Biochemist: Which surface does this minibinder cover? Its target is a cytochrome b5 heme-binding domain-containing protein from Alexandrium monilatum.

Target sequence: MSWAPTGESLAARAMRAQASGRFTCETLGEFNGDFCPPYVGVCGLVYDVGDSANFDKEDDSVGHGYGALWAGKDATFALAKLSLRPEDANRVDWALEDLSGDELAVLGAWAAHFSARYKEVGLLVEYAGWDWEPAREAAKGRAPPLERLVQLQEEQGHAVVPAPAAVAE

Starting binder: MTKLLRDFMKGVDEKEIDDEFIFKAIFALMVNYNVPVEDYMDIPTLLSKEAKKLVKENPGISPKEVVDEAERRLKKLL

Predicted complex (target, then binder):
Amino acid sequence: MSWAPTGESLAARAMRAQASGRFTCETLGEFNGDFCPPYVGVCGLVYDVGDSANFDKEDDSVGHGYGALWAGKDATFALAKLSLRPEDANRVDWALEDLSGDELAVLGAWAAHFSARYKEVGLLVEYAGWDWEPAREAAKGRAPPLERLVQLQEEQGHAVVPAPAAVAE
Amino acid sequence: MTKLLRDFMKGVDEKEIDDEFIFKAIFALMVNYNVPVEDYMDIPTLLSKEAKKLVKENPGISPKEVVDEAERRLKKLL
């Protein structure tokens, strides 16, 4: 295998990835928040997470340092495992069959969060052909229609956050 | 109680209280209480900061006590 498309910079390839909506882990890495809004890969999709302080690489006091861990990277495996280990970011050498039923449900819940919260800007080509339906199916009891579950749990005395928007900090 | 939280709590007092413990505990609690998916990042960010402070201020606190306090605080937000 050869060769490379010599002469074209990584920055130029990243711009083309952004324009086409087709990213690799390498070109995704250019969208790490340094000079641009950060992007994060989840379940084969790429999201613009730039409106969230949770992904600010310079603010390590927010949560568990999500920006330092995942800005410009695929977080799919790390999210499925609830892992904060740096080596689990950009980990694409695995298969859905490697996840337990609980891990599939966790991943599906994260996928639902990203889809609900952030703008999708493309696809991560390392996951081309993957079928994420097992994760979506595993998470169904924990995701929409959450509003009905909130009502039921309030009647049973369980407290839940209402479905409408997050409160300002 | 969901299976995720039940499984996490098995042998919980034998676990090390590190950042990953706190992250997993809060996520299991959020799933158990059907936290809206829109809040999956902001609520755990707040509760993780509070849990880290609790552990720092209470050196003898057990893993179970950390989870119990996180649960109490989650319920107040809901």

Structural biologist: It covers a helical face of the target, including V106, A109, W110 and H113, and the neighboring loops around N54, Y66 and L82. Charged residues such as D102 and R142 lie at the margins. All the structures and binding effects here come from computation, not measurement.

Biochemist: What happens with Y40V in the binder?

Structural biologist: Predicted affinity is much lower. Y40, in the binder's third helix, rests against the target's A109 and H113, whereas the variant has no reliable placement on the target. Valine probably cannot span the space the ring fills.

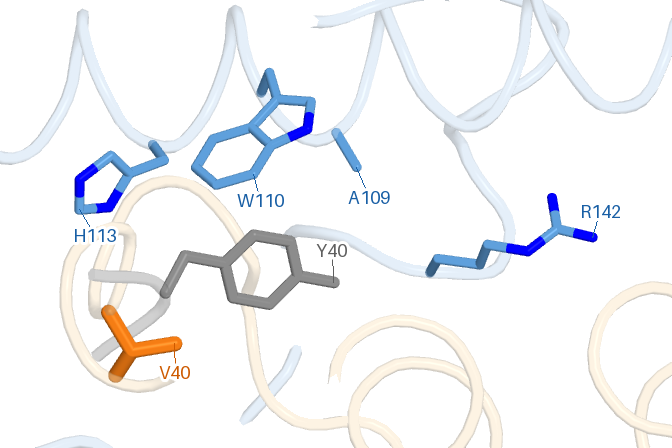
Y40V is overlaid on the earlier pose near A109, W110 and H113, with the old side chain gray, the new one orange and target residues blue. Only one of the repeated predictions is pictured each time, with dashes for its possible hydrogen bonds; the text follows the consensus of the predictions, so the two can differ.

Biochemist: And F23L, in the second helix?

Structural biologist: It is expected to hurt badly. F23 nestles among the target's H64, Y66, L82, L84 and W110, and with leucine no convincing complex emerges. Leucine is also hydrophobic, so the pocket seems to need the size and flat shape of a phenyl ring.

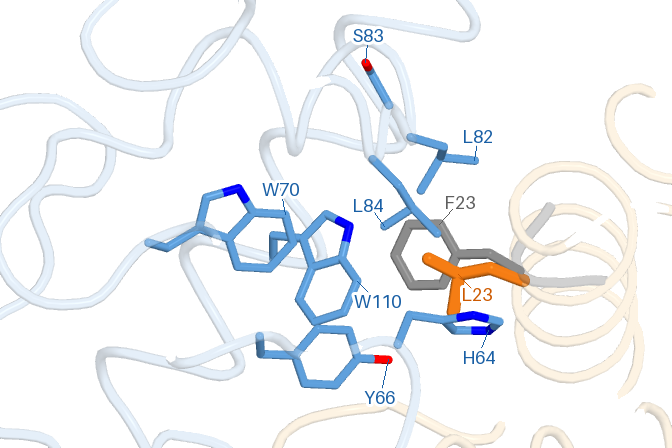
F23L is overlaid on the earlier pose among the target's H64, Y66, L82, L84 and W110.

Biochemist: What about I22E/Y33R?

Structural biologist: The pair comes out far behind in the prediction. Both sit in the second helix, where I22 touches the target's H64 and Y33 has no lasting target contact. The variant's position is uncertain. The new charges might spoil that nonpolar contact or unsettle the binder itself, but their effects cannot be separated.

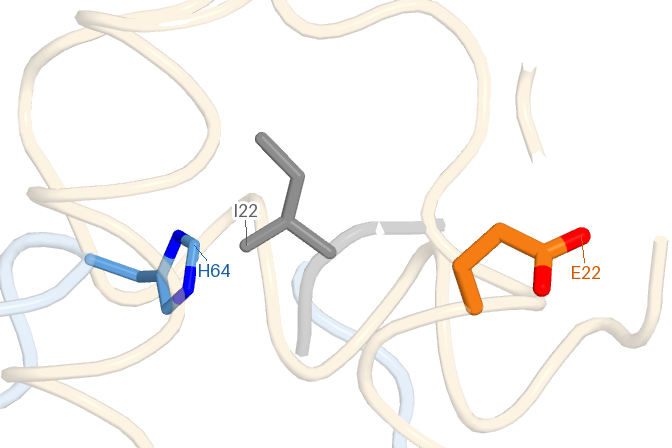
I22E is overlaid on the earlier pose beside the target's H64.

Biochemist: How does T45V/L78V fare?

Structural biologist: The calculation strongly favors it. T45, in the third helix, hydrogen-bonds to the target's N54 and touches V62 and G63. V45 gives up that bond and lies against N54, S61 and Y66, while the binder's M41 gains contacts with W70 and F114 on the target.

Replacing a hydroxyl with a methyl may let this helix settle better against the aromatic residues. Position 78, at the binder's end, makes no consistent contact either way, so V45 is the likelier cause, though it is not isolated. Both carry forward in the best design so far.

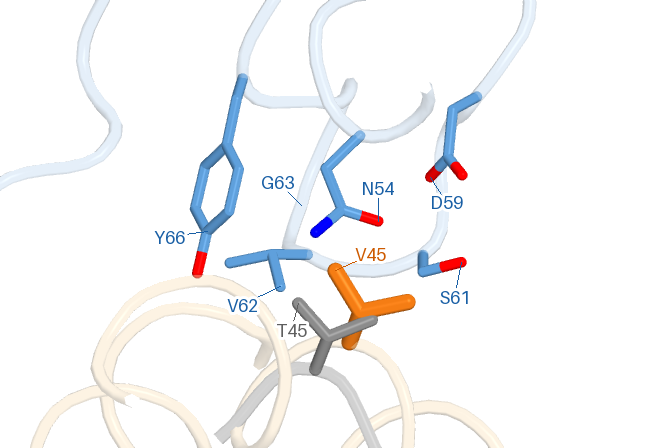
T45V is shown with the target's N54, S61, V62, G63 and Y66.

Biochemist: On that background, what does K3M/F23Y do?

Structural biologist: Predicted affinity falls sharply. K3, in the first helix, forms a salt bridge with the target's D102, and F23 now sits among V62, L82, L84 and W110. The variant cannot be placed reliably. Methionine removes the charge and tyrosine brings a hydroxyl to a greasy pocket, so either could be responsible.

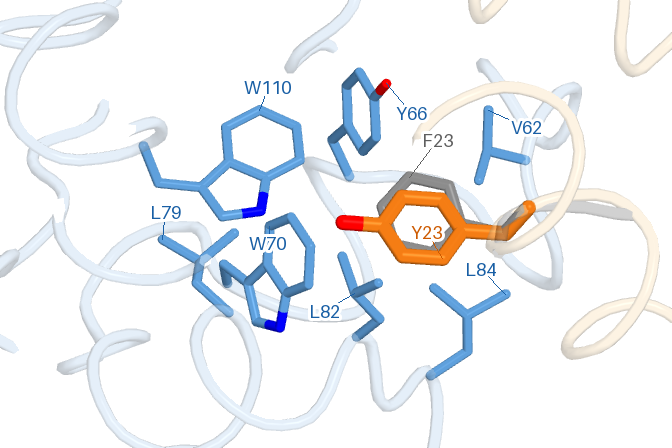
F23Y is overlaid on the earlier pose near the target's V62, L82, L84 and W110.

Biochemist: What is the result for E38W?

Structural biologist: It is heavily disfavored by the calculation. E38, in the third helix, lies against the target's A116, and tryptophan leaves the binding arrangement unresolved. A rigid indole may be too bulky there, or the lost charge may matter.

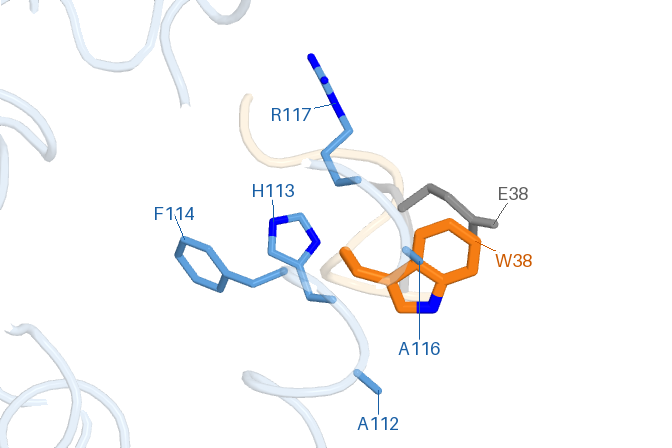
E38W is overlaid on the earlier pose near the target's H113, A116 and R117.

Biochemist: And lysine at position 23, F23K?

Structural biologist: That falls far behind in the prediction, with no dependable complex. The ring that meets the target's V62, L82, L84 and W110 becomes a flexible, charged chain. Burying that charge among nonpolar residues would probably be costly.

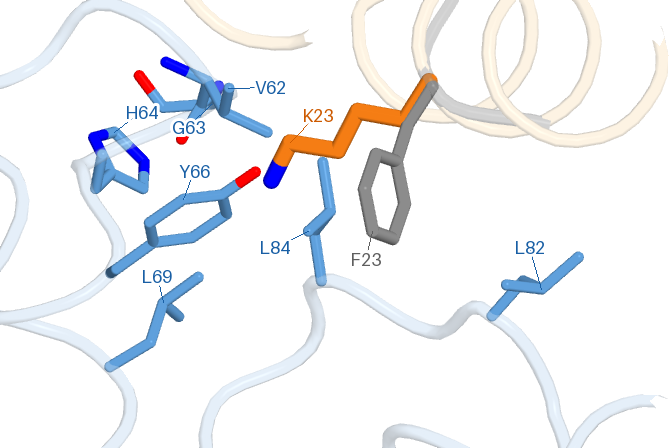
F23K is overlaid on the earlier pose near the target's V62, L82 and L84.

Biochemist: What does E20Y do?

Structural biologist: It is expected to hurt considerably. E20, in the second helix, hydrogen-bonds to the backbone of the target's L84, and the tyrosine variant finds no clear position. A carboxylate is a good partner for a backbone NH, and the larger phenol probably cannot reproduce that geometry.

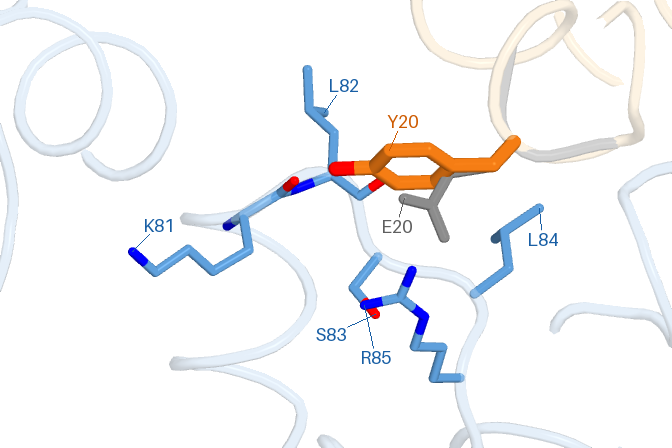
E20Y is overlaid on the earlier pose beside the target's S83, L84 and R85.

Biochemist: How about F27Y/P44Y?

Structural biologist: Predicted affinity is far lower. F27, in the second helix, contacts the target's L82, V106 and W110. Y27 keeps L82 and V106 and hydrogen-bonds to R142, but loses W110. In the third helix, P44 only grazes the target's V62 and Y66, whereas Y44 leans on Y66 and hydrogen-bonds to it.

The binder also shifts. Its K3 loses the salt bridge to the target's D102, its D7 moves away from that same like charge, and its M41 loses W70. The new hydrogen bonds apparently do not repay the disturbed fit, though neither tyrosine can be singled out.

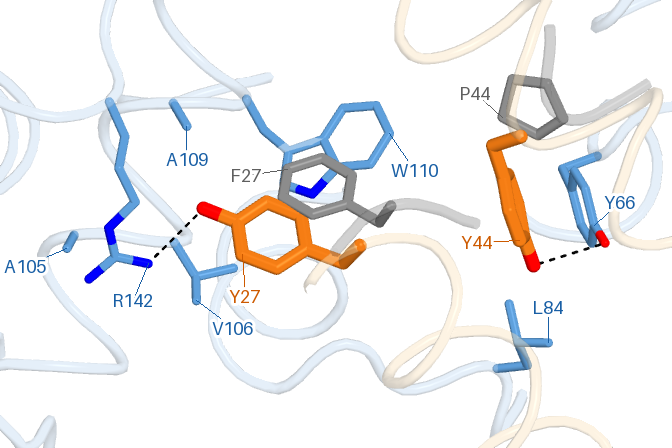
F27Y/P44Y is shown with the target's Y66, V106, W110 and R142.

Biochemist: What about E20I/F23L?

Structural biologist: The calculation puts it far behind, and its placement is unclear. Isoleucine's side chain cannot make E20's hydrogen bond to the target's L84, and leucine replaces the ring beside L82 and W110. F23L alone is already strongly disfavored in the starting design, so this says little about isoleucine.

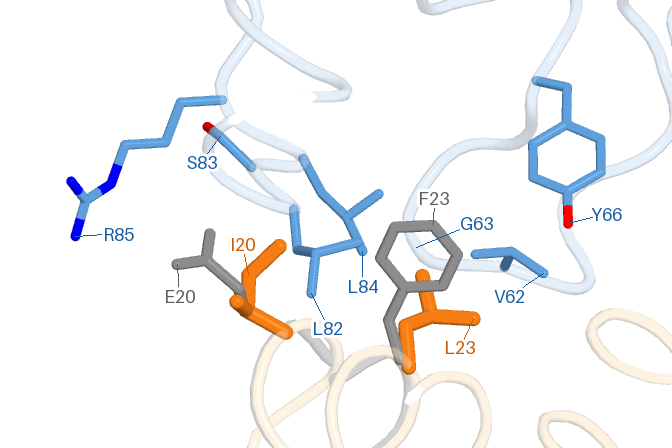
E20I/F23L is overlaid on the earlier pose near the target's L82, S83 and L84.

Biochemist: What happens with M1E, at the binder's N-terminus?

Structural biologist: Predicted affinity is higher, making this the best design so far. Neither residue keeps a contact with the target, although the binder shifts and its K49 gains a contact with the target's V62. A negative charge near the start of a helix can stabilize it, but the contacts do not explain the gain.

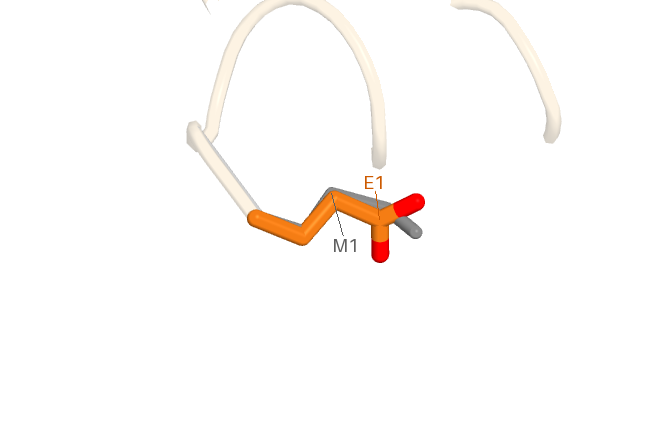
M1E is shown with the old binder overlaid on the new pose and no target residue close enough to draw.

Biochemist: With E1 in place, what does V31E do?

Structural biologist: It comes out about level in the prediction, so V31 stays. This second-helix valine only brushes the target's R142, while glutamate forms a salt bridge with it. The binder shifts, and its P36 meets the target's L146. An exposed salt bridge may gain little over the interactions both charges already have with water.

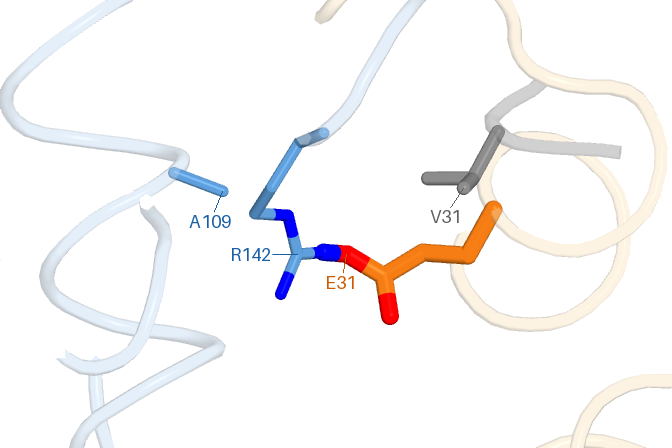
V31E is shown with the target's A109 and R142.

Biochemist: And L4M, in the first helix?

Structural biologist: Predicted affinity is essentially unchanged, and L4 is retained. By now leucine has no persistent target contact, and methionine just reaches the target's V106. The binder moves, and its K49 loses contact with V62. So light a touch probably adds little.

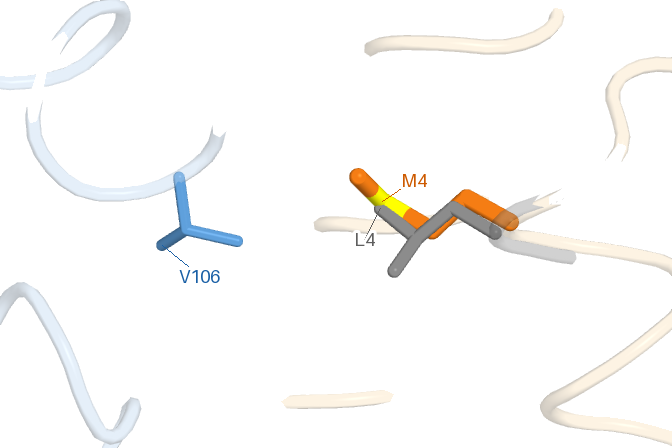
L4M is shown beside the target's V106.

Biochemist: How does E20R fare?

Structural biologist: It is strongly disfavored by the calculation. E20 rests against the target's S83 and holds the backbone of L84, while arginine yields no trustworthy complex. Its side chain donates hydrogen bonds instead of accepting them. Together with the tyrosine and isoleucine variants, this suggests a need for a well-placed acceptor.

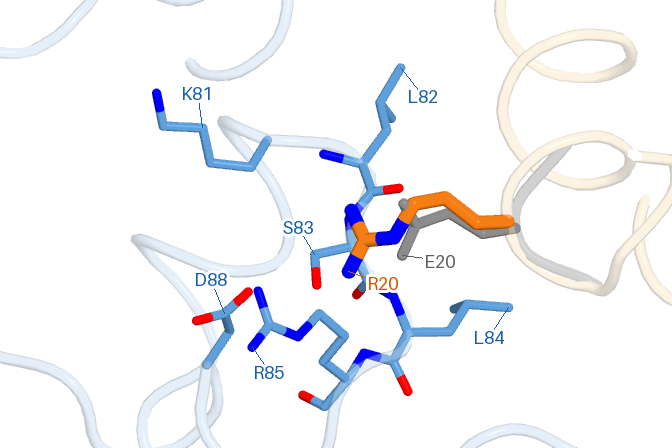
E20R is overlaid on the earlier pose near the target's S83, L84 and R85.

Biochemist: What about Y40E/K49F, both in the third helix?

Structural biologist: The pair is expected to hurt greatly. Y40 covers the target's A109, W110 and H113, while K49 touches V62 and G63 and hydrogen-bonds to the V62 backbone. The variant has no well-defined placement. Losing the ring at 40 fits the Y40V result, but phenylalanine also lacks lysine's hydrogen-bonding group, so both may contribute.

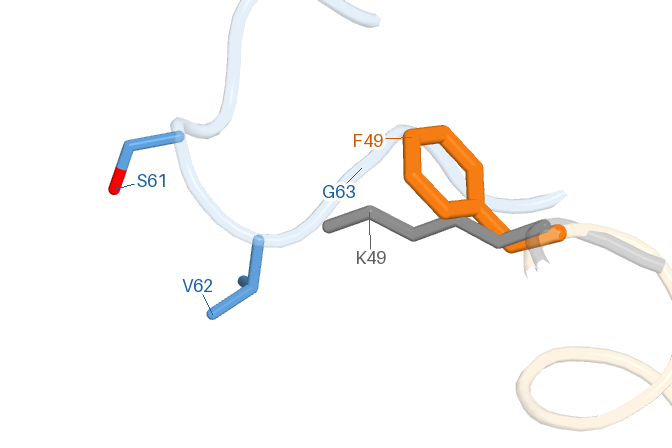
K49F is overlaid on the earlier pose beside the target's S61, V62 and G63.

Biochemist: What does P44Q do?

Structural biologist: It comes out ahead in the prediction and becomes the best design so far. P44 contacts the target's Y66, and glutamine keeps that contact while also reaching W110. The binder shifts, and its F27 gains the target's A109. Removing proline may relax the third helix, and a slender, flexible side chain may fit between the aromatics more easily than the tyrosine in F27Y/P44Y.

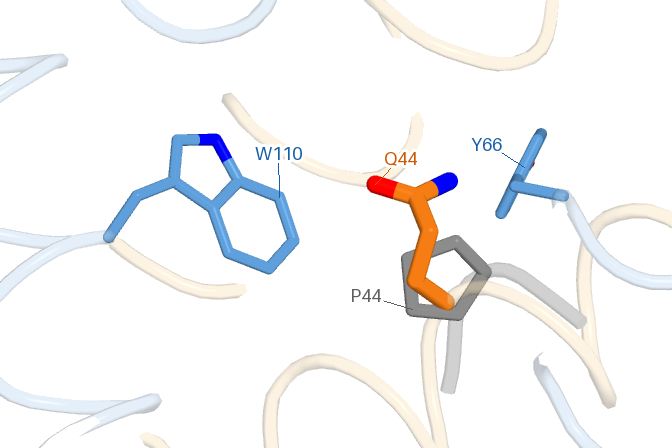
P44Q is shown with the target's Y66 and W110.

Biochemist: And E38A on that design?

Structural biologist: The calculation shows no real preference, so E38 stays. Glutamate only skims the target's H113, A116 and R117, while A38 hydrogen-bonds to H113 through its backbone. The binder's P36 also gains the target's A143 and L146, and its D39 gains P145, without a net predicted benefit. The charge at 38 seems dispensable, which points to bulk as the trouble with tryptophan.

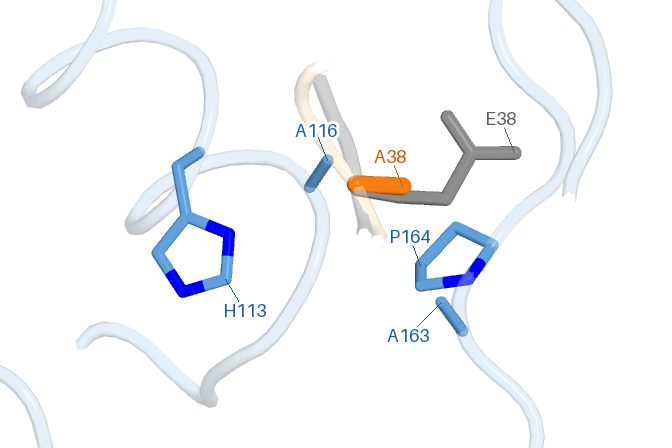
E38A is shown near the target's H113 and A116, with the old binder overlaid on the new pose.

Biochemist: Which design is best overall?

Structural biologist: The one carrying M1E/P44Q/T45V/L78V. It comes out far ahead of the start in the prediction, with a confidently modelled interface.

Final binder: ETKLLRDFMKGVDEKEIDDEFIFKAIFALMVNYNVPVEDYMDIQVLLSKEAKKLVKENPGISPKEVVDEAERRLKKLV

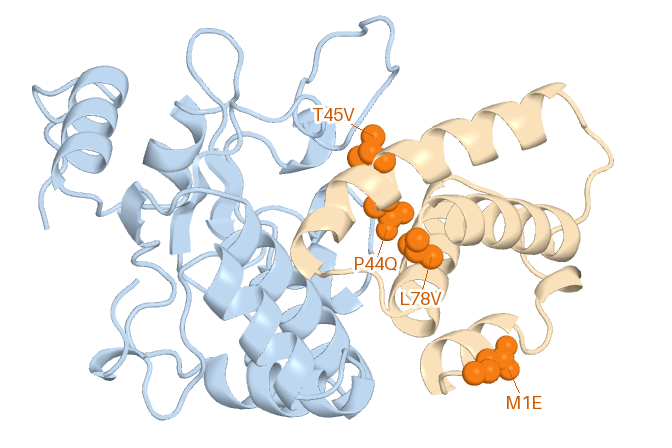
The final complex shows the target in pale blue and the binder in pale orange, with side chains that differ from the start as orange spheres.

Biochemist: What does this target want from a binder?

Structural biologist: The predictions favor a close-fitting, largely nonpolar core around the target's W110. On the binder, that means phenylalanine at 23 against Y66, L82 and L84, and tyrosine at 40 over A109 and H113. F27 and M41 complete the core, although F27 is changed only in a pair and M41 never is. Glutamate at 20 appears to anchor the target's L84 backbone.

Near the target's Y66, the calculation favors glutamine over proline at 44 and, with the caveat of a paired substitution, valine over threonine at 45. It also favors glutamate at 1, for unclear reasons. K3 and K49 are sensible to keep, on weaker evidence.

The predictions argue against smaller or charged replacements for the rings at 23 and 40, tyrosine or arginine at 20, and tryptophan at 38. Extra contacts at the margins, even a salt bridge to the target's R142, bring no clear predicted gain.